# Mutating a nanobody against an archaeal nucleotidyltransferase domain protein

Target, a nucleotidyltransferase domain protein from Archaea (possibly one domain of it): MYFDLINKNTLKIIRELRLERLYFNQISERTSIKSKNNLLKNLNNLVLAKILIKEQNKSNTYYKINYENYLSISILSLLDSFNFQNLPFERRKPLEEIILCTKSPLIIVFGSTSKGDFKKDSDIDLLIIENKMNNLNKIKEISKRYGVSINPVFISFEEFEKMGDTIEHILKTGYPLTGGFYFYEKFKKI

Starting nanobody (VHH): EVQLVESGGGLVQAGGSLRLSCAASGFSLDNLELTWYRQAPGKEREWVAAINDLGEISYADSVKGRFTISRDNSKNTVYLQMNSLKPEDTAVYYCNVEPQGFIIFGPEYWGQGTQVTVSS

Co-folded model of the target and the binder:
């Protein structure tokens, strides 16, 4: 059952539902899945597996990610790793080194770097859950090594849990480098 | 058992050329990303050029157009052809290999470095 669910079309569907619920025709348009019968079959299978939730709004049916399902979060994290892997070398390598040196349970890249539409001198914006270690000096070394400007914001996990609407920009423009479970829990209320 | 060895460094006059080699023994460079770094006295280590397992190449701005990275799979070796050398290229050059992707705990190998000195 689950092995048959993971393919190019279902990954496209899940990717388009990451930030918002969508109606069938919106999913069809954004995924460019031409066969409506094939799209409906994939959506029904994803709902049966509890990866998506199907709901009725007036006379329209919409779909959204089931953020309470570990499999949904795992697939979204896989797609996030594709985004990370596809970054240019001079952006990807410093982020890899930051992950290694901070060992943070949650690192979010957001803003222009997460969208892939950055200019060469654009800043790399990071939100980092710090587990008692100040790694600012190591991040400065990494910034010099790769010739990139890095803007880290360090917060505690408690502060992250308490953040309300102020995190909305980060959630909408960013994705987790680590800690997808903690990141996507915020989407349960959005 | 497992080694990376840089070679090809030396003393050269400004405008000259050198070809560095990074040879692996005890493991294959297949599926690995190789990065050249350099470190000048009193400075932080900086990246120079990289080639991944798909053959995608990246260069630091300071060396674009002058340096060329290449891979010879039959010799399990990566090269850095350095042309139009400048005194500011003087440094110890290191090669590093890592698994490409999001593999934080995969093996990482460094060479011992090869000195490049560019006289004015």
């Amino acid at each position: 059952m689950y092995f048959d669910l993971i393919n190019k079309n279902t990954l496209k569907i899940i990717r388009e539902l990451r930030l918002e619920r969508l109606y069938f025709n919106q999913i069809s348009e954004r995924t460019s899945i031409k066969s409506k019968n094939n799209l409906l079959k994939n959506l029904n299978n994803l709902v049966l597996a509890k990866i998506l939730i199907k709901e009725q709004n007036k006379s329209n049916t919409y779909y959204k990610i089931n953020y309470e399902n570990y499999l949904s979060i795992s697939i979204l994290s896989l797609l996030d790793s594709f985004n990370f892997q596809n970054l240019p070398f001079e952006r990807r390598k410093p982020l890899e080194e930051i992950i290694l040196c901070t060992k943070s349970p949650l690192i979010i890249v957001f803003g222009s770097t997460s969208k892939g539409d950055f200019k060469k001198d654009s800043d790399i914006d990071l939100l980092i859950i710090e587990n008692k270690m100040n790694n600012l000096n190591k991040i400065k070394e990494i910034s010099k090594r790769y010739g990139v400007s890095i803007n880290p914001v360090f917060i505690s996990f408690e502060e992250f849990e308490k953040m309300g609407d102020t995190i909305e920009h980060i959630l909408k423009t960013g994705y987790p480098l680590t800690g997808g479970f903690y990141f996507y829990e915020k989407f349960k209320k959005i | 058992e497992v080694q990376l060895v840089e070679s090809g460094g030396g003393l050269v006059q400004a405008g000259g050329s050198l070809r560095l080699s990074c040879a692996a023994s005890g493991f294959s460079l297949d599926n690995l990303e190789l990065t050249w770094y350099r470190q000048a006295p009193g400075k932080e280590r900086e990246w120079v050029a990289a080639i991944n397992d798909l053959g995608e190449i990246s260069y630091a701005d300071s060396v674009k157009g002058r340096f060329t990275i290449s891979r010879d799979n039959s010799k399990n070796t990566v090269y850095l052809q350095m042309n139009s050398l400048k005194p500011e290229d003087t440094a110890v050059y290191y090669c590093n290999v890592e698994p490409q992707g999001f593999i934080i705990f995969g093996p990482e190998y460094w060479g011992q470095g090869t000195q490049v000195t560019v006289s004015s």

The site centred on target F89, a helical residue surrounded by binder E33 and T35 from CDR1, A50 and S58 from CDR2, and framework W47. Binder Y37 and W47 also engaged target R145 and Y146 through packing and hydrogen bonds. Salt bridges joined binder E33 to target R92, binder E98 to target K93, and binder D61 to target K120. Like charges met too, with binder E44, R45 and E98 near target E141, R145 and E96, respectively.

Numbering is sequential along each chain and follows no antibody scheme. All structures and binding effects here were predicted by a model, and experiments might show otherwise.

## T35->S

This CDR1 mutation was predicted to be harmless, leaving the variant about level with the starting design. Threonine had rested against target F89, whereas serine, a methyl group smaller, only grazed the ring. Binder S58 also lost its packing on F89. A little loosening here was apparently tolerable, but it brought no gain, and the starting design remained the running best.

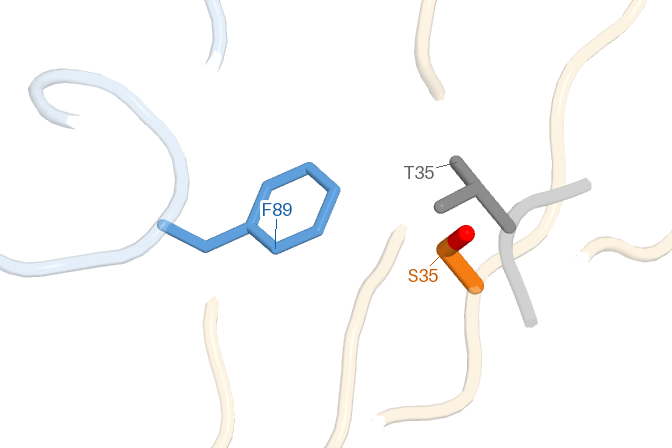
Binder T35->S beside target F89, with the old side chain in gray, the new one in orange and the target in blue. The close-ups each come from a single predicted structure, whose polar contacts are dashed; the text counts only contacts that most of the models share.

## E33->Y and G101->S

Together these mutations were far inferior to the running best by the score. Binder E33 had lain against target F89 while pairing with R92, and G101 in CDR3 had just brushed target Q85 and E96. The variant could not be placed reliably on the target. Tyrosine cannot keep the salt bridge, which is one plausible cause, but the effects of the two mutations could not be separated.

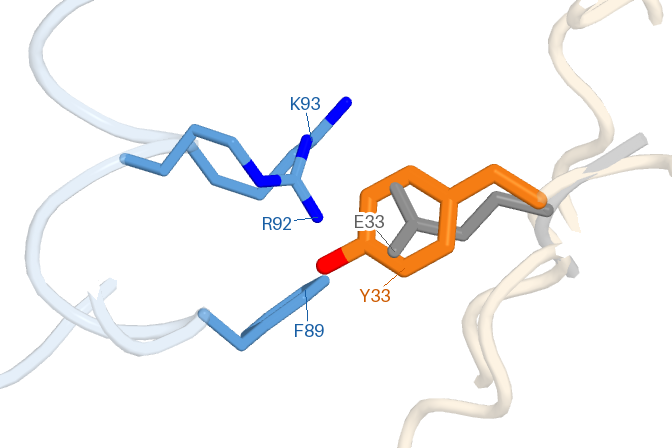
Binder E33->Y near target F89, R92 and K93, with the variant superimposed on the earlier design's pose.

## E33->D

Shortening binder E33 to aspartate was predicted to be very harmful. Glutamate had reached both F89 and R92 on the target, while the variant had no dependable binding geometry. Aspartate keeps the charge and gives up a methylene, so charge alone was evidently insufficient. The longer chain probably let the residue lie along the ring and still bring its carboxylate to the arginine.

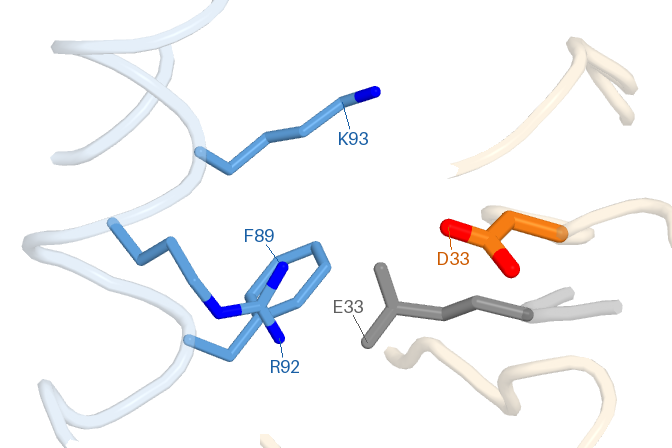
Binder E33->D with target F89, R92 and K93.

## T35->V and S58->I

By the score, this more hydrophobic pair was much inferior to the running best. Both original binder residues had touched target F89, and no trustworthy complex emerged once they were replaced. Valine is about the size of threonine but lacks its hydroxyl, and isoleucine is considerably bulkier than serine. Crowding or the loss of a polar group could have been responsible, with neither mutation tested alone.

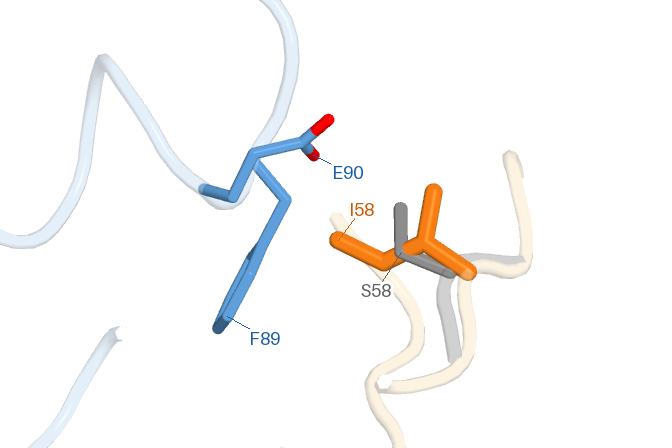
Binder S58->I near target F89 and E90, with the variant overlaid on the earlier design's pose.

## G101->D

An aspartate at binder position 101 was predicted to do severe harm. Glycine had made only glancing contact with target Q85 and E96, and the variant's placement was too uncertain to assign new contacts. Repulsion from target E96 is a reasonable guess, though a change in the shape of CDR3 could also have contributed.

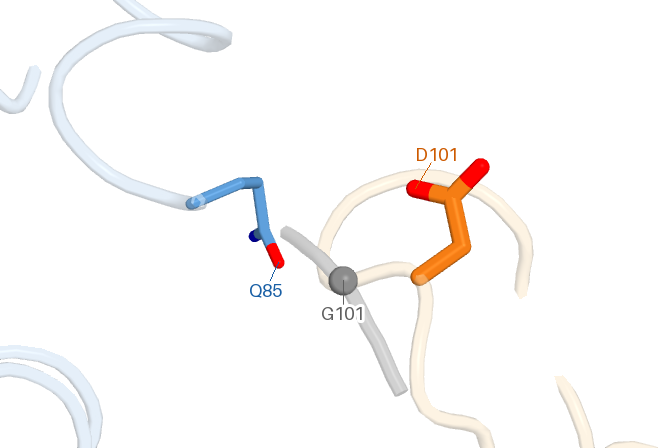
Binder G101->D beside target Q85.

## S58->E

This variant was inferior by a wide margin on the score. The small binder serine had sat against target F89, but with glutamate the nanobody found no convincing orientation. A long, charged side chain may have been hard to accommodate beside the ring, and the neighbouring target E90 could have repelled it.

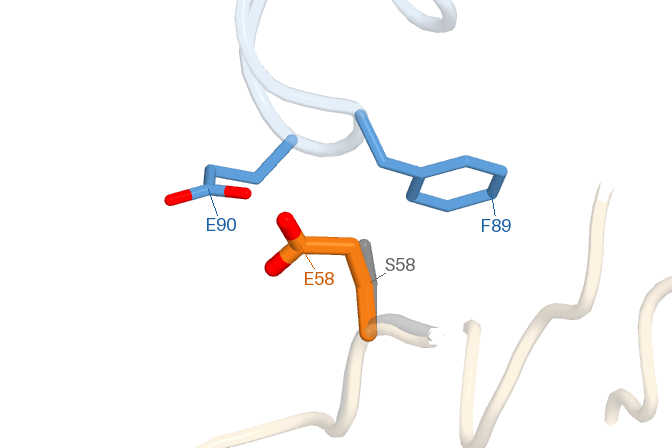
Binder S58->E near target F89 and E90, with the variant mapped onto the earlier design's pose.

## A50->Q

Glutamine in place of binder A50 was predicted to be strongly harmful. The alanine methyl had met target F89 directly, and the variant gave no reliable complex. The simplest reading is that the ring already filled the space that a longer, polar side chain would need.

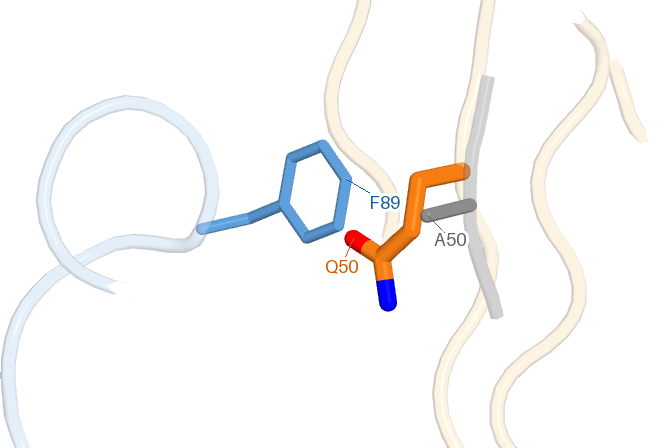
Binder A50->Q beside target F89.

## G101->K

The lysine variant was inferior to the running best by the score, although the drop was smaller than with aspartate. Binder G101 had lightly touched target Q85 and E96, and where lysine would settle remained unclear. A positive charge might suit target E96 but would also lie near target R92. Neither charge had helped at this position, perhaps because the surface opposite carried both signs.

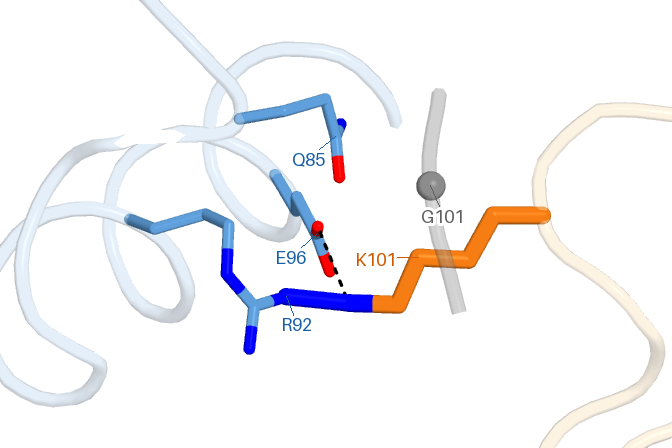
Binder G101->K with target Q85, R92 and E96.

## E33->Q

Neutralising binder E33 was predicted to be highly harmful. Its packing on target F89 and salt bridge to R92 gave way to an ill-defined complex. Glutamine has nearly the reach of glutamate but no charge, which made this the counterpart of the aspartate variant. Taken together, they suggested that the position needed both length and a negative charge.

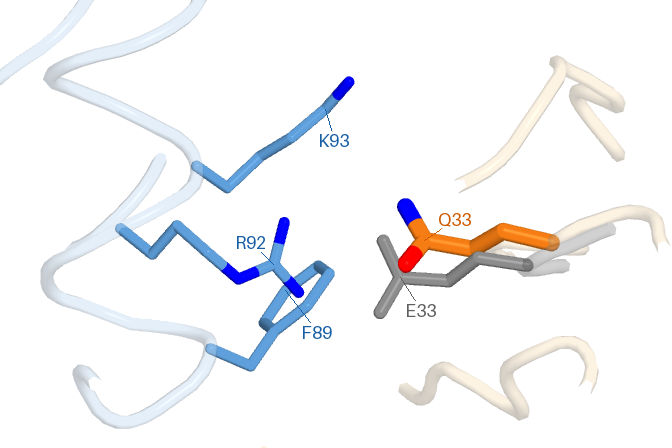
Binder E33->Q with target F89, R92 and K93.

## A50->P

Proline at binder position 50 left the design far inferior by the score. Alanine had supported target F89, whereas the variant could not be positioned with any certainty. Proline is compact, but it restricts the backbone and removes an amide hydrogen, so it may have distorted the strand that presented this part of CDR2 to the ring.

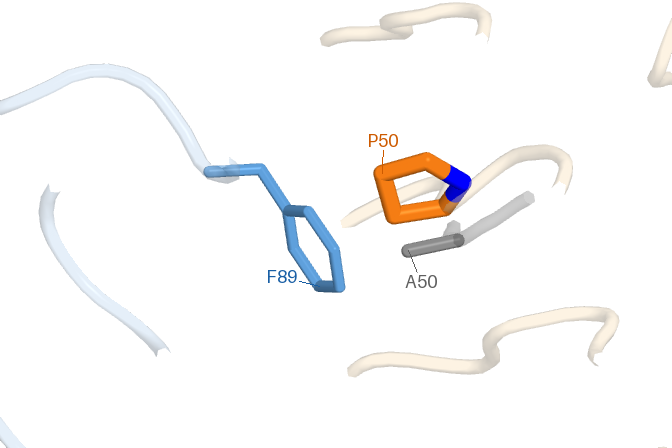
Binder A50->P beside target F89.

## S58->K

This mutation was predicted to be very harmful, and the starting design was still the running best. Binder S58 had bordered target F89, and no credible arrangement was found with lysine, despite the possible attraction to target E90. Side chains of either charge had now fared badly here, as had the pair containing isoleucine, which pointed to size as the likely shared problem.

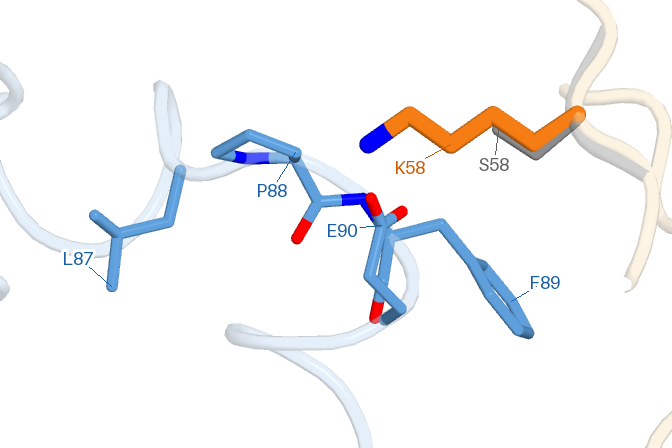
Binder S58->K near target L87, P88, F89 and E90, with the variant superimposed on the earlier design's pose.

## L34->N and Q100->P

This pair was superior by the score, and both mutations were carried forward in a new running best. Binder position 34 in CDR1 had no persistent contact with the target as either leucine or asparagine. In CDR3, Q100 had skimmed target Q85, and proline made no lasting contact at all. The contacts therefore did not explain the gain. An effect on loop shape or stiffness is possible, but neither mutation could be credited individually.

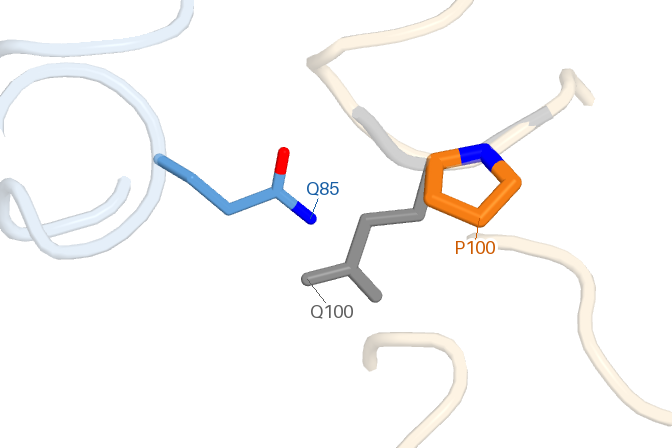
Binder Q100->P beside target Q85.

## E98->G

Removing the side chain of binder E98 was predicted to be helpful, and glycine joined N34 and P100 in the running best. This CDR3 glutamate had formed a salt bridge with target K93 while sitting close to the like-charged target E96. Glycine had no stable contact of its own, but binder E33 now paired with K93. The mutation thus seemed to relieve a repulsion while leaving the target lysine with a partner, so a salt bridge need not be worth keeping if its surroundings are unfavourable.

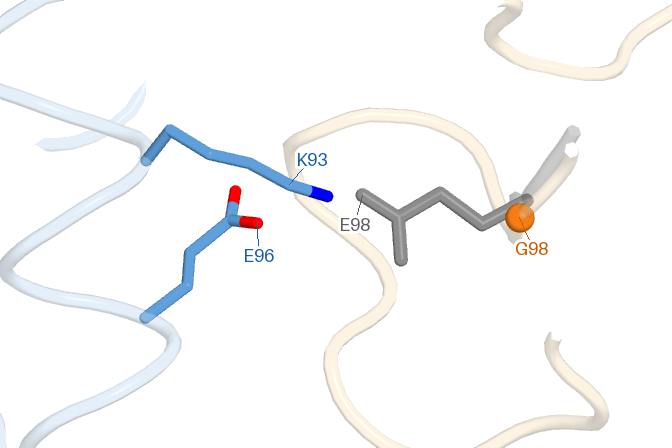
Binder E98->G with target K93 and E96.

## G101->L

Leucine at binder position 101 was superior by the score and was added to the running best. Where glycine had only grazed target R92 and E96, leucine packed against R92, presumably along the aliphatic part of its side chain. Further along CDR3, binder F102 gained packing on target F82, and binder F105 on target I99.

An uncharged side chain may have filled this space and helped seat the loop without the electrostatic costs of aspartate or lysine. Those had been tried in the starting design, however, so the comparison was not exact.

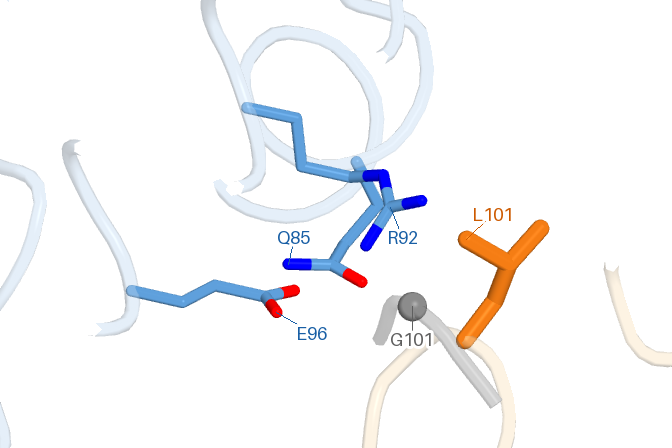
Binder G101->L with target Q85, R92 and E96.

## I104->P

Compared with the running best, this CDR3 mutation was predicted to be severely harmful. Binder I104 had nestled among target F84, E96, I99 and L100, a largely hydrophobic patch, and proline kept no steady hold on any of them. Binder F102 also lost its packing on target F82 and its backbone hydrogen bond to target Q85. Isoleucine probably anchored this stretch of the loop, although proline's backbone constraint may have added to the damage.

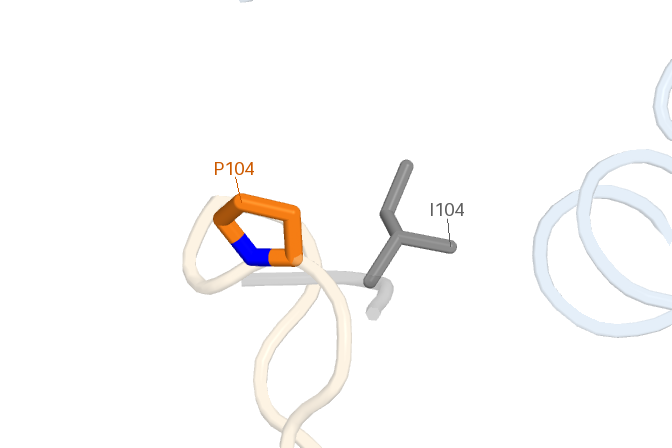
Binder I104->P, with the old binder overlaid on the new pose and no target residue near enough to be drawn.

## E33->I

The isoleucine variant was greatly inferior by the score and was not kept. In the running best, binder E33 lay against target F89 and bridged to both R92 and K93, albeit near target E96. With isoleucine there was no well-defined complex. A hydrophobic residue might suit the ring, but it cannot pair with the basic residues, consistent with the earlier losses at this position.

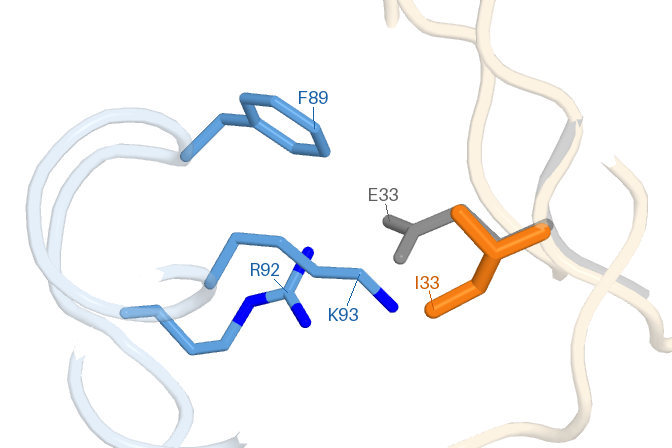
Binder E33->I near target F89, R92 and K93, with the variant mapped onto the earlier design's pose.

## T35->E

Glutamate at binder position 35 was predicted to do great harm, so the running best stood. Threonine had contacted target F89, while the variant's binding mode was unresolved. Since the smaller serine had been tolerated, the likely difficulty was forcing extra length and a charge into a sheltered spot beside the ring.

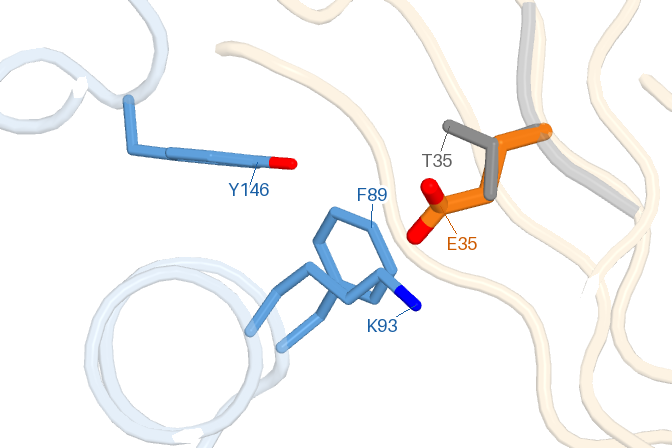
Binder T35->E near target F89, K93 and Y146, with the variant overlaid on the earlier design's pose.

## L34->N, E98->G, Q100->P and G101->L combined

The best design overall carried these four mutations. It was far superior to the starting nanobody by the score, and its interface was predicted with confidence.

Final sequence: EVQLVESGGGLVQAGGSLRLSCAASGFSLDNLENTWYRQAPGKEREWVAAINDLGEISYADSVKGRFTISRDNSKNTVYLQMNSLKPEDTAVYYCNVGPPLFIIFGPEYWGQGTQVTVSS

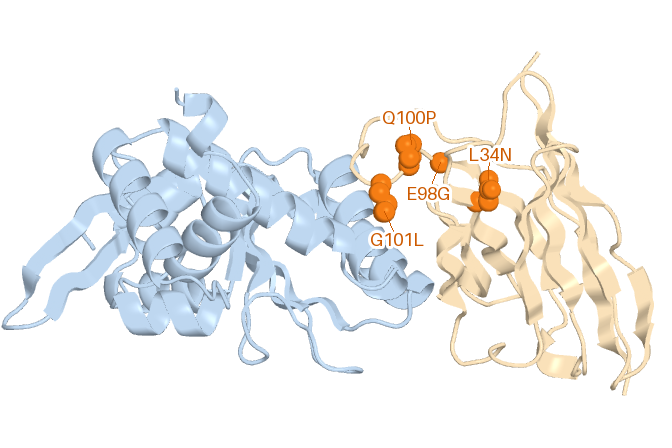
The whole final complex, with the target in pale blue, the binder in pale orange and the side chains that differ from the start as orange spheres.

## What this target wanted from a binder

The predictions favoured a close fit around target F89, built from small binder residues: threonine or serine at 35, alanine at 50 and serine at 58. At binder position 33 they favoured glutamate over every replacement tried, apparently because it could both lie against the ring and reach target R92 and K93. Framework Y37 and W47 held target R145 and Y146, binder E44 rested on target K144, and binder D61 paired with target K120, although none of these was tested by mutation.

In CDR3, the predictions favoured hydrophobic side chains, with binder L101 on target R92 and binder I104 among target F84, I99 and L100. The unmutated binder F102 covered target S81, F82 and Q85, and binder F105 met target I99 and L100. Glycine was preferred to glutamate at binder position 98, near target E96, while N34 and P100 were supported only as a pair.

The changes to avoid, on these predictions, were larger or charged residues at binder positions 35, 50 and 58, any loss of reach or charge at 33, a charge at 101, and proline at 50 or 104.